# Fitting a Nanobody to an Avidin Family Protein

A site built from both strands and loops poses two chemical problems at once. In this bacterial avidin family protein, the strands offer aromatic and aliphatic side chains to cover, while the loops expose polar groups that need partners once water is displaced. A binder has to satisfy both in a single pose.

Target sequence: MGWVGRWKNQYGSVLNVTEDADGRIAGTFKTALLESGFYGTEIAVCGTHLGHCISFAFTASTAGGDLLCSYSGLLRGDRLNTVWHVISDGQLDPEARITERAWPHAVTTNADTFLREP

Starting nanobody: EVQLVESGGGVVQPGGSLRLSCAASGFTIGPYFMYWYRQAAGIERELIASIQTSGRTIYVDSVKGRFTISRDNSENTMYLQMNSLRAEDTGLYYCAAASVLKAFRPRPPFDYWGQGTLVTVSS

Structure prediction before any mutation:
């Protein structure tokens, strides 16, 4: 099974898989969320897969610190159901300095469902 | 205390211009994504414009070409220049600030909100 193509989540954000070889993928992610600080940016993505299971991730450096977003997903029929995590290294204090996040507050988790665009 | 304070609202005739300011105190705006929202009576707040830390600007279709968002990090202030004002632009205008983390879901929780400044467009 091939993962190359455009995958759109429930918000209209797009995972564009451009390479799929040896159980590895590469591509980009572009959010459709207008309120996102990443709106208008294509972010490089890499990942791995076996059978119907896939994982992919991207990183970003921001004014508030470095972050990583990772997805783990399972394809059933035409639906790629995922859970994702954002890990944030820092937070801004009122003086705009980056300080460490305590571990329980460094993680945000939710779920996306992607469908392959025709 | 941490605050965002909007100013520059007022009464203006259709076709007129206003410049709104959003001054921050208690924190520095430079690393934040900054937003303007508008709320007309009986309607939920709606996004108008945003400016990213890179300086990239984003506008909703209803204000494109008429409104300009900008920021001056040295003055710790964001601005909204509103030209060619129309009756439907009447409402409370709020500024907001967010760190990057919250941007993966619709309507992310913002770190800070202002109290609003009233703009009335009437003849």
């Amino acid at each position: 099974m091939g993962w190359v193509g455009r995958w759109k989540n429930q918000y209209g954000s797009v995972l564009n898989v451009t390479e799929d070889a040896d159980g590895r993928i590469a591509g980009t992610f572009k959010t459709a969320l207008l309120e996102s600080g990443f709106y208008g940016t294509e972010i490089a993505v890499c990942g791995t897969h076996l059978g119907h299971c896939i994982s992919f991730a991207f990183t970003a450096s921001t004014a508030g610190g470095d972050l990583l977003c990772s997805y783990s997903g399972l394809l059933r029929g035409d639906r790629l159901n995922t859970v994702w995590h954002v890990i944030s290294d820092g937070q801004l204090d009122p003086e705009a300095r980056i300080t460490e996040r305590a571990w329980p507050h460094a993680v945000t988790t939710n779920a996306d469902t992607f469908l392959r665009e025709p | 205390e941490v605050q965002l304070v909007e100013s520059g609202g007022g009464v203006v005739q259709p076709g007129g211009s206003l410049r709104l300011s959003c001054a921050a105190s208690g924190f520095t705006i430079g690393p934040y994504f900054m937003y303007w929202y508008r709320q007309a009576a009986g309607i939920e707040r709606e996004l108008i414009a945003s400016i990213q830390t890179s300086g990239r600007t984003i506008y909703v279709d209803s204000v494109k070409g008429r409104f300009t968002i900008s920021r001056d990090n040295s003055e710790n202030t964001m601005y909204l220049q509103m030209n060619s004002l129309r009756a439907e632009d009447t409402g409370l205008y709020y500024c907001a600030a967010a760190s990057v983390l919250k941007a993966f879901r619709p309507r992310p929780p913002f770190d800070y909100w202002g109290q609003g400044t009233l703009v009335t467009v009437s003849s």

Residues are numbered sequentially along each chain, without an antibody numbering scheme. All structures and binding outcomes here are predicted rather than measured.

In the starting model, the binder's third complementarity-determining region (CDR3) sets Phe104 against target Phe38, Phe58, Trp84 and Val86. Its CDR1 reaches target Pro94 at one end and Glu35 at the other.

## CDR1 and the middle of CDR3

Pro31Asp probably leaves the binder holding the target far more tightly, according to the prediction. Binder Pro31 rests against target Ala63, Leu92 and Ala96, whereas aspartate finds no lasting partner. The pose shifts: CDR1 releases target Pro94 and Leu92, while binder Ile58, Val100 and Leu101 pick up target Leu34, Ala63 and Gly64, respectively. The benefit therefore seems to come from reseating the binder. Asp31 is carried forward.

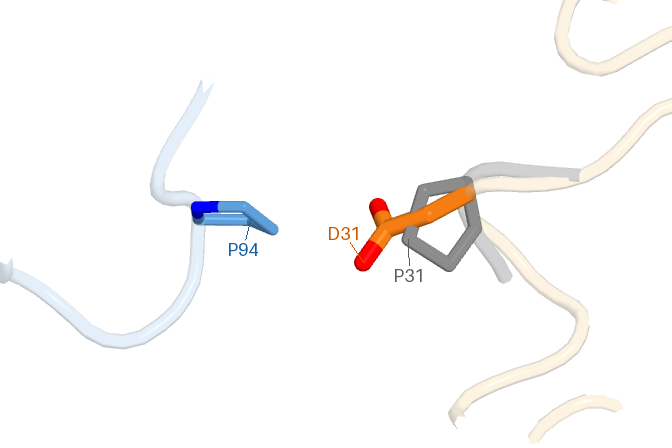
Pro31Asp and target Pro94, with the old binder laid onto the new pose, the old side chain in gray, the new one in orange and the target residue in blue. These views use one predicted model apiece and draw its polar contacts as dashes; a bond that most other predictions lack is treated as absent in the text.

In terms of predicted binding, Arg105Ile is a large step backward from the best design so far. Binder Arg105 lies along target Trp84, Val86 and Thr108, and hydrogen-bonds to Ser88, Thr108 and, through its backbone, Ser36. Isoleucine keeps only the Trp84 contact, and the pose moves. A short, branched hydrocarbon apparently makes a poor substitute here.

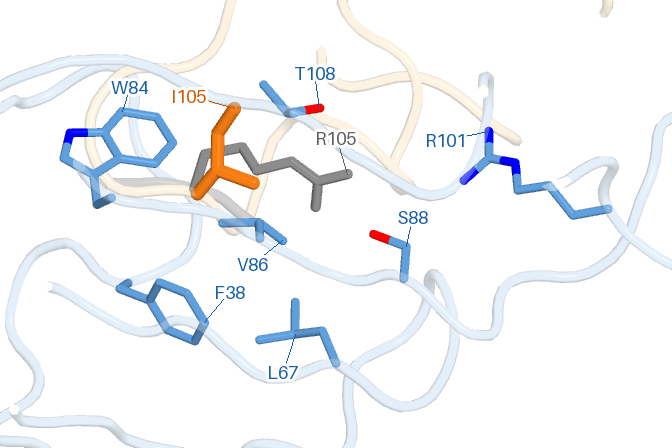
Arg105Ile with target residues including Trp84, Val86, Ser88 and Thr108.

For Asp31Pro with Arg105Ile, the computed verdict is an impaired binder. The restored proline touches target Leu92, but Ile105 retains only target Thr108 as the pose shifts. The contacts do not explain why this setback is smaller than with Arg105Ile alone.

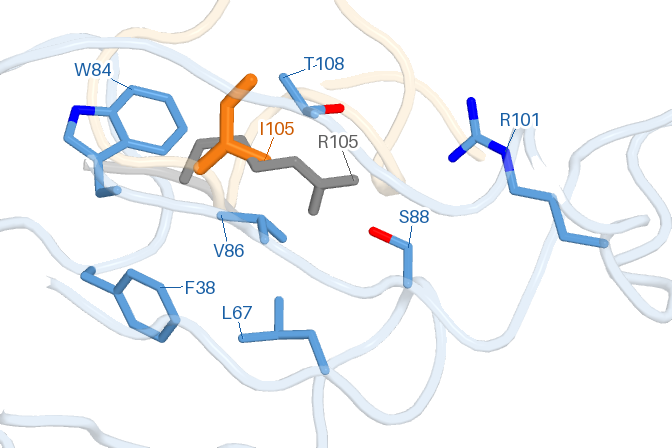
Arg105Ile in the double mutant, with target residues including Trp84, Val86 and Thr108.

## CDR2 and the contact with target Glu35

Thr53Arg is predicted to leave the binder gripping far less tightly. Binder Thr53, in CDR2, has no persistent target contact, yet the arginine candidate cannot be placed reliably. Added bulk or charge may be responsible, but the contacts offer no explanation.

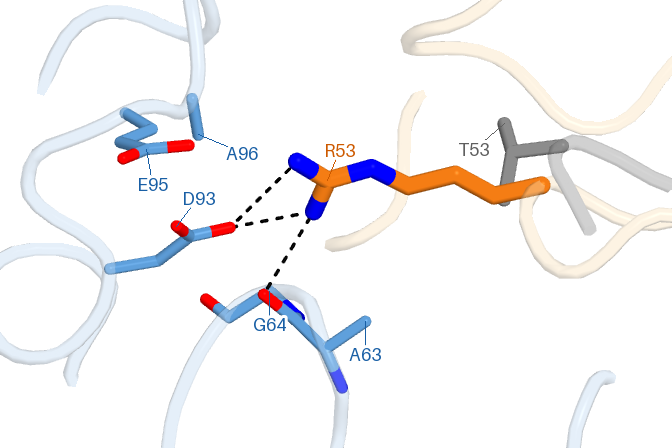
Thr53Arg with target Ala63, Gly64, Asp93, Glu95 and Ala96.

For modelled binding, Tyr35Asn is a major setback. Binder Tyr35 leans on target Glu35 and hydrogen-bonds to its backbone. With asparagine, no dependable pose emerges. Its amide can form hydrogen bonds, but is probably too short to reach the same partner.

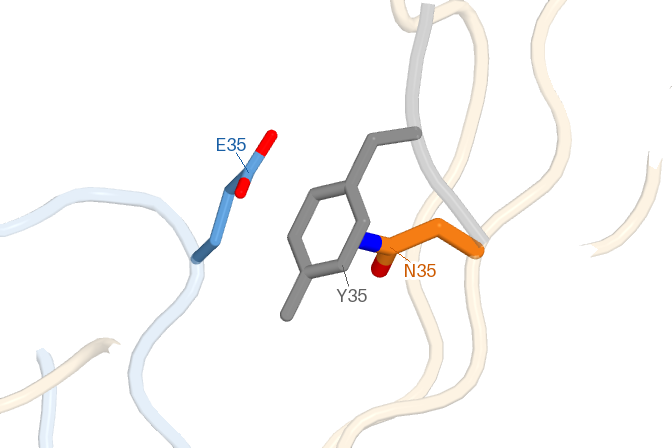
Tyr35Asn with target Glu35.

## Aromatic residues against the target's loops

The candidate combining Phe104Pro and Arg107Gly is predicted to be severely impaired. In the best design so far, binder Phe104 covers target Gly37, Phe38, Thr62 and Ala63, while binder Arg107 touches target Leu33 and hydrogen-bonds to Tyr11. The mutant has no trustworthy pose. Both mutations remove large side chains and alter backbone freedom, so neither can be singled out.

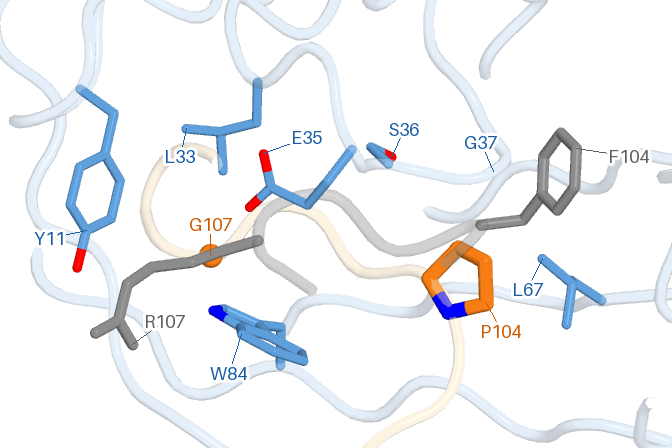
Phe104Pro and Arg107Gly with target residues including Tyr11, Leu33, Gly37 and Trp84.

Together, Phe104Arg and Arg107Lys are expected to loosen binding greatly. The same contacts are at stake, and again the complex cannot be modelled with confidence. Lysine preserves a positive charge, whereas arginine introduces one against a largely nonpolar patch. That makes Phe104Arg the likelier cause, though this pair cannot establish it.

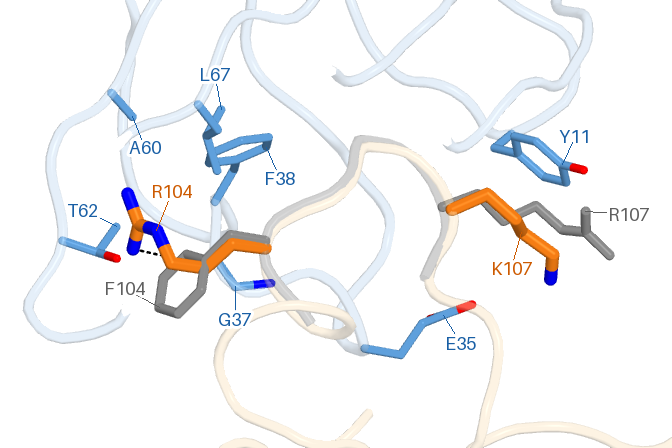
Phe104Arg and Arg107Lys with target residues including Tyr11, Glu35, Phe38 and Thr62.

In computed binding, Tyr35Lys falls far behind the best design so far. Lysine could in principle pair with target Glu35, but tyrosine's packing and backbone hydrogen bond give way to an uncertain pose. Taken with the asparagine result, this suggests that the position needs a ring holding a hydrogen-bond donor at the proper distance.

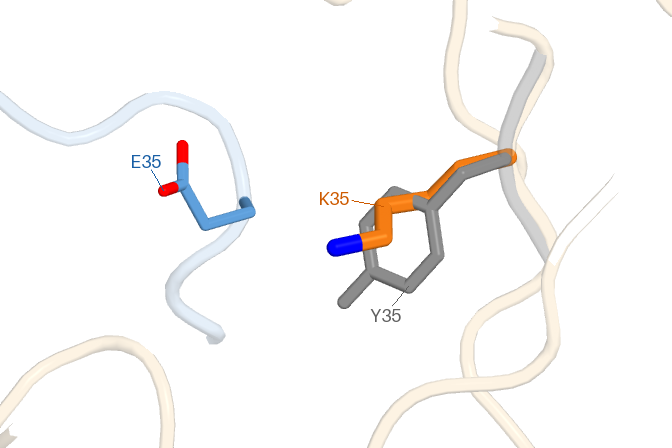
Tyr35Lys with target Glu35, the variant laid onto the earlier design's pose.

## CDR3 along the target's strands

For Phe104Tyr with Arg105Ser, the predicted verdict is an improved binder. Binder Tyr104 keeps the ring contacts with target Gly37, Phe38 and Thr62. Ser105 gives up arginine's side-chain hydrogen bonds, but retains the backbone bond to target Ser36 and the contact with Trp84. Binder Pro106 also gains target Tyr71. The loop may settle better, although neither mutation can take the credit alone. Both are carried forward.

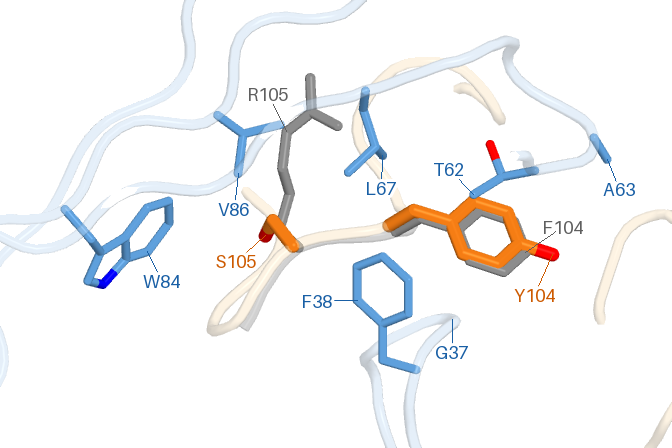
Phe104Tyr and Arg105Ser with target residues including Gly37, Phe38, Thr62 and Trp84.

Leu101Phe probably leaves the modelled binding about as tight as before. Binder Leu101 touches target Gly64, Gly90 and Arg101, while phenylalanine touches Gly90 and Leu92. This looks like an even trade of packing, and leucine stays.

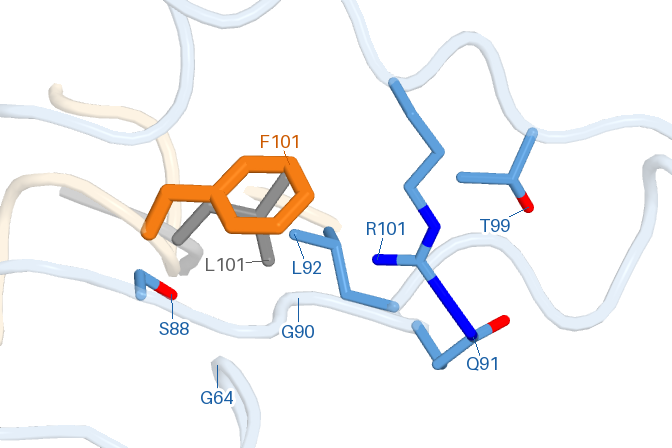
Leu101Phe with target residues including Gly64, Gly90, Leu92 and Arg101.

In terms of predicted binding, Pro109Glu improves on the best design so far. Binder Pro109 sits against target Thr108, whereas glutamate only grazes Asn110. Elsewhere, binder Leu101 leaves target Gly64 and gains Val86, Ser88 and Ala106, and binder Val100 releases target Ala63 and Gly64. Removing proline's backbone restraint may let CDR3 fit the strands more closely. Glu109 is carried forward.

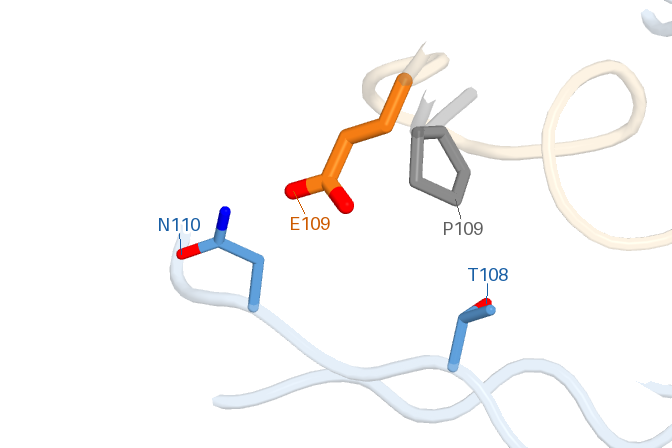
Pro109Glu with target Thr108 and Asn110.

## Around target Tyr11 and the Glu35 loop

Ser105Thr with Pro108Arg yields a greatly impaired binder in the prediction. Binder Thr105 contacts target Trp84, Val86 and Thr108, but lacks serine's backbone hydrogen bond to Ser36. Binder Pro108 lies against target Glu35 and Ser36, whereas arginine touches Leu33 and forms a salt bridge with Glu35. Binder Leu101 meanwhile loses target Val86, Ser88 and Val107. The new contacts apparently fail to repay these losses.

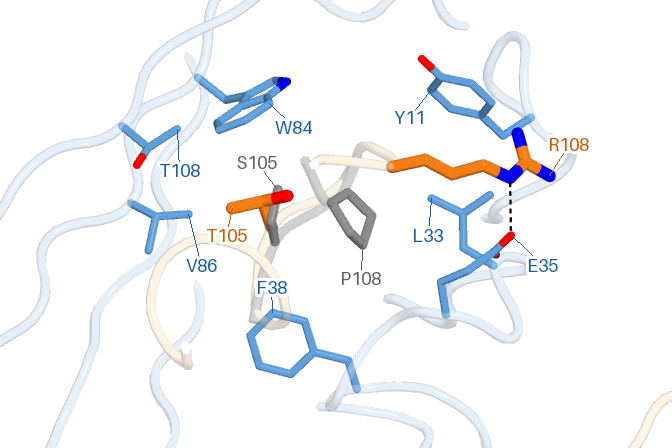
Ser105Thr and Pro108Arg with target residues including Leu33, Glu35, Trp84 and Val86.

Pro108Arg alone is expected to leave the binder less tightly bound. The salt bridge forms again, and binder Tyr37 also hydrogen-bonds to target Glu35, yet binder Ser105 loses its backbone bond to target Ser36. Proline may hold the loop in a shape worth more than the charge pair. The milder penalty suggests that Thr105 adds harm in the double mutant, perhaps because it branches next to the backbone, as isoleucine does.

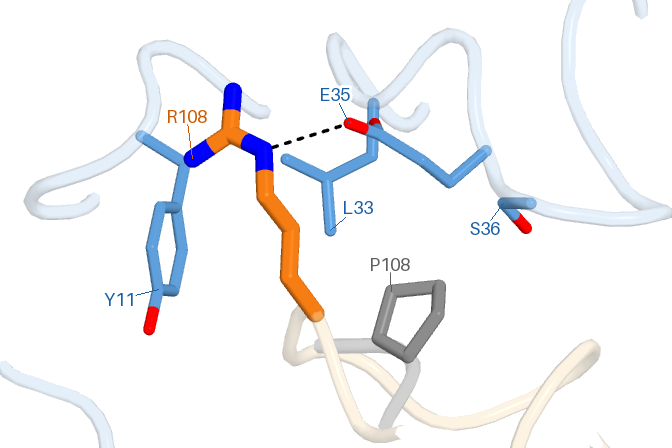
Pro108Arg with target Tyr11, Leu33, Glu35 and Ser36.

For computed binding, Arg107Lys is neither a clear gain nor a clear loss. Lysine stays against target Tyr11, exchanging arginine's hydrogen bond to it for a salt bridge with target Glu35. Arginine is retained. This tolerance, though seen in a later design, supports blaming Phe104Arg in the earlier pair.

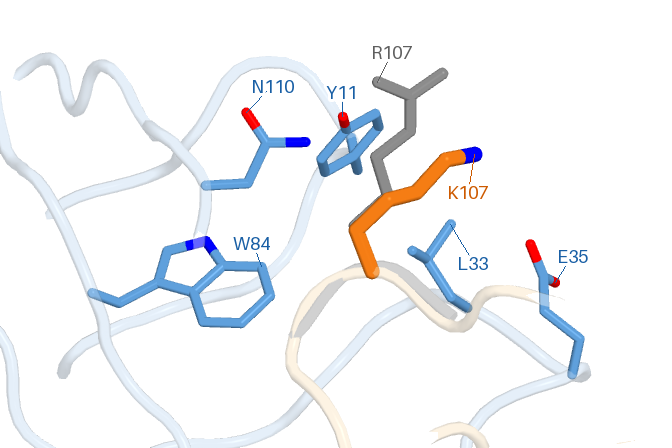
Arg107Lys with target residues including Tyr11, Leu33 and Glu35.

For Phe33Leu with Arg107Phe, the modelled verdict is a weaker binder. Binder Phe33 rests on target Gly37, which leucine only brushes. Phe107 still meets target Tyr11 but cannot hydrogen-bond to it. Either loss could matter, and new contacts from binder Gln52 to target Gly37 and binder Phe110 to target Glu35 do not appear to compensate.

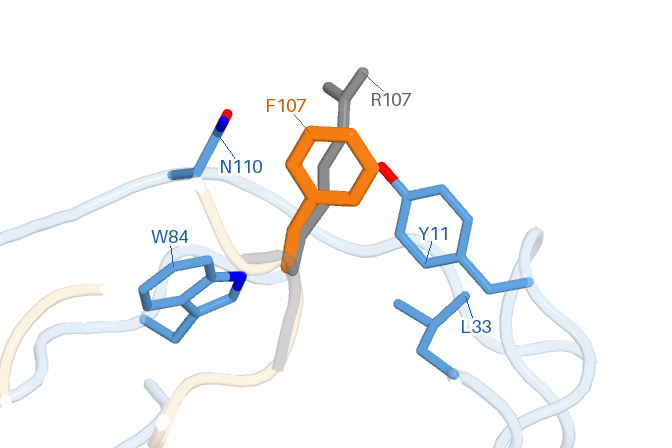
Arg107Phe with target Tyr11, Leu33, Trp84 and Asn110.

Ala103His is predicted to leave the binder holding far less tightly. Histidine preserves alanine's backbone hydrogen bond with target Gly37 and adds a bond to the Glu35 backbone. However, binder Phe33, Arg56 and Leu101 lose their respective contacts with target Gly37, Tyr39 and Val86. The larger side chain may gain its own contacts by displacing others.

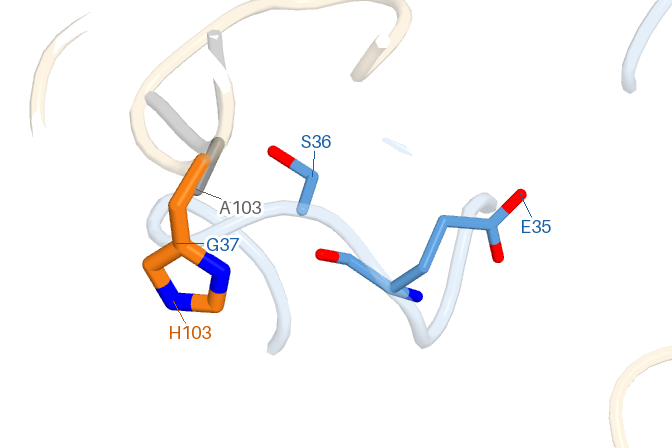
Ala103His with target Glu35, Ser36 and Gly37.

## The whole interface

The best design overall carries Pro31Asp, Phe104Tyr, Arg105Ser and Pro109Glu. Its interface is modelled with confidence, and it is predicted to bind far better than the starting nanobody.

Final sequence: EVQLVESGGGVVQPGGSLRLSCAASGFTIGDYFMYWYRQAAGIERELIASIQTSGRTIYVDSVKGRFTISRDNSENTMYLQMNSLRAEDTGLYYCAAASVLKAYSPRPEFDYWGQGTLVTVSS

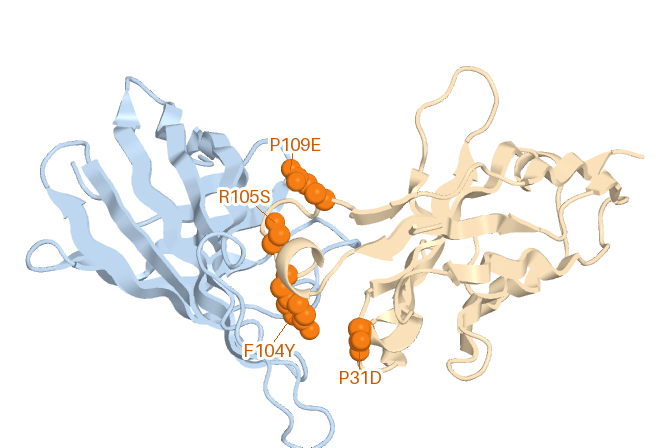
The final complex, with the target in pale blue, the binder in pale orange and the side chains that differ from the start as orange spheres.

The predictions favor a binder that follows the backbone of the target's loop. Binder Tyr35 and Arg56 hydrogen-bond to the main chain of target Glu35 and Tyr39, while the backbones of binder Ala103 and Ser105 engage target Gly37 and Ser36. Packing completes the fit, with an aromatic ring at binder position 104 against target Phe38 and Thr62, a hydrophobic residue at 101 near target Val86, and binder Pro106 against target Tyr71 and Trp84.

On the binder, the models also favor tyrosine at 35, a small residue at 103, a long cationic one at 107 and proline at 108, with aspartate and glutamate preferred to proline at 31 and 109. They disfavor arginine at 53 and, less certainly, beta-branched residues at 105 and loss of the rings at 33 and 104. Against this target, an added salt bridge or hydrogen bond is predicted to be a poor bargain when it disturbs the existing fit of CDR3.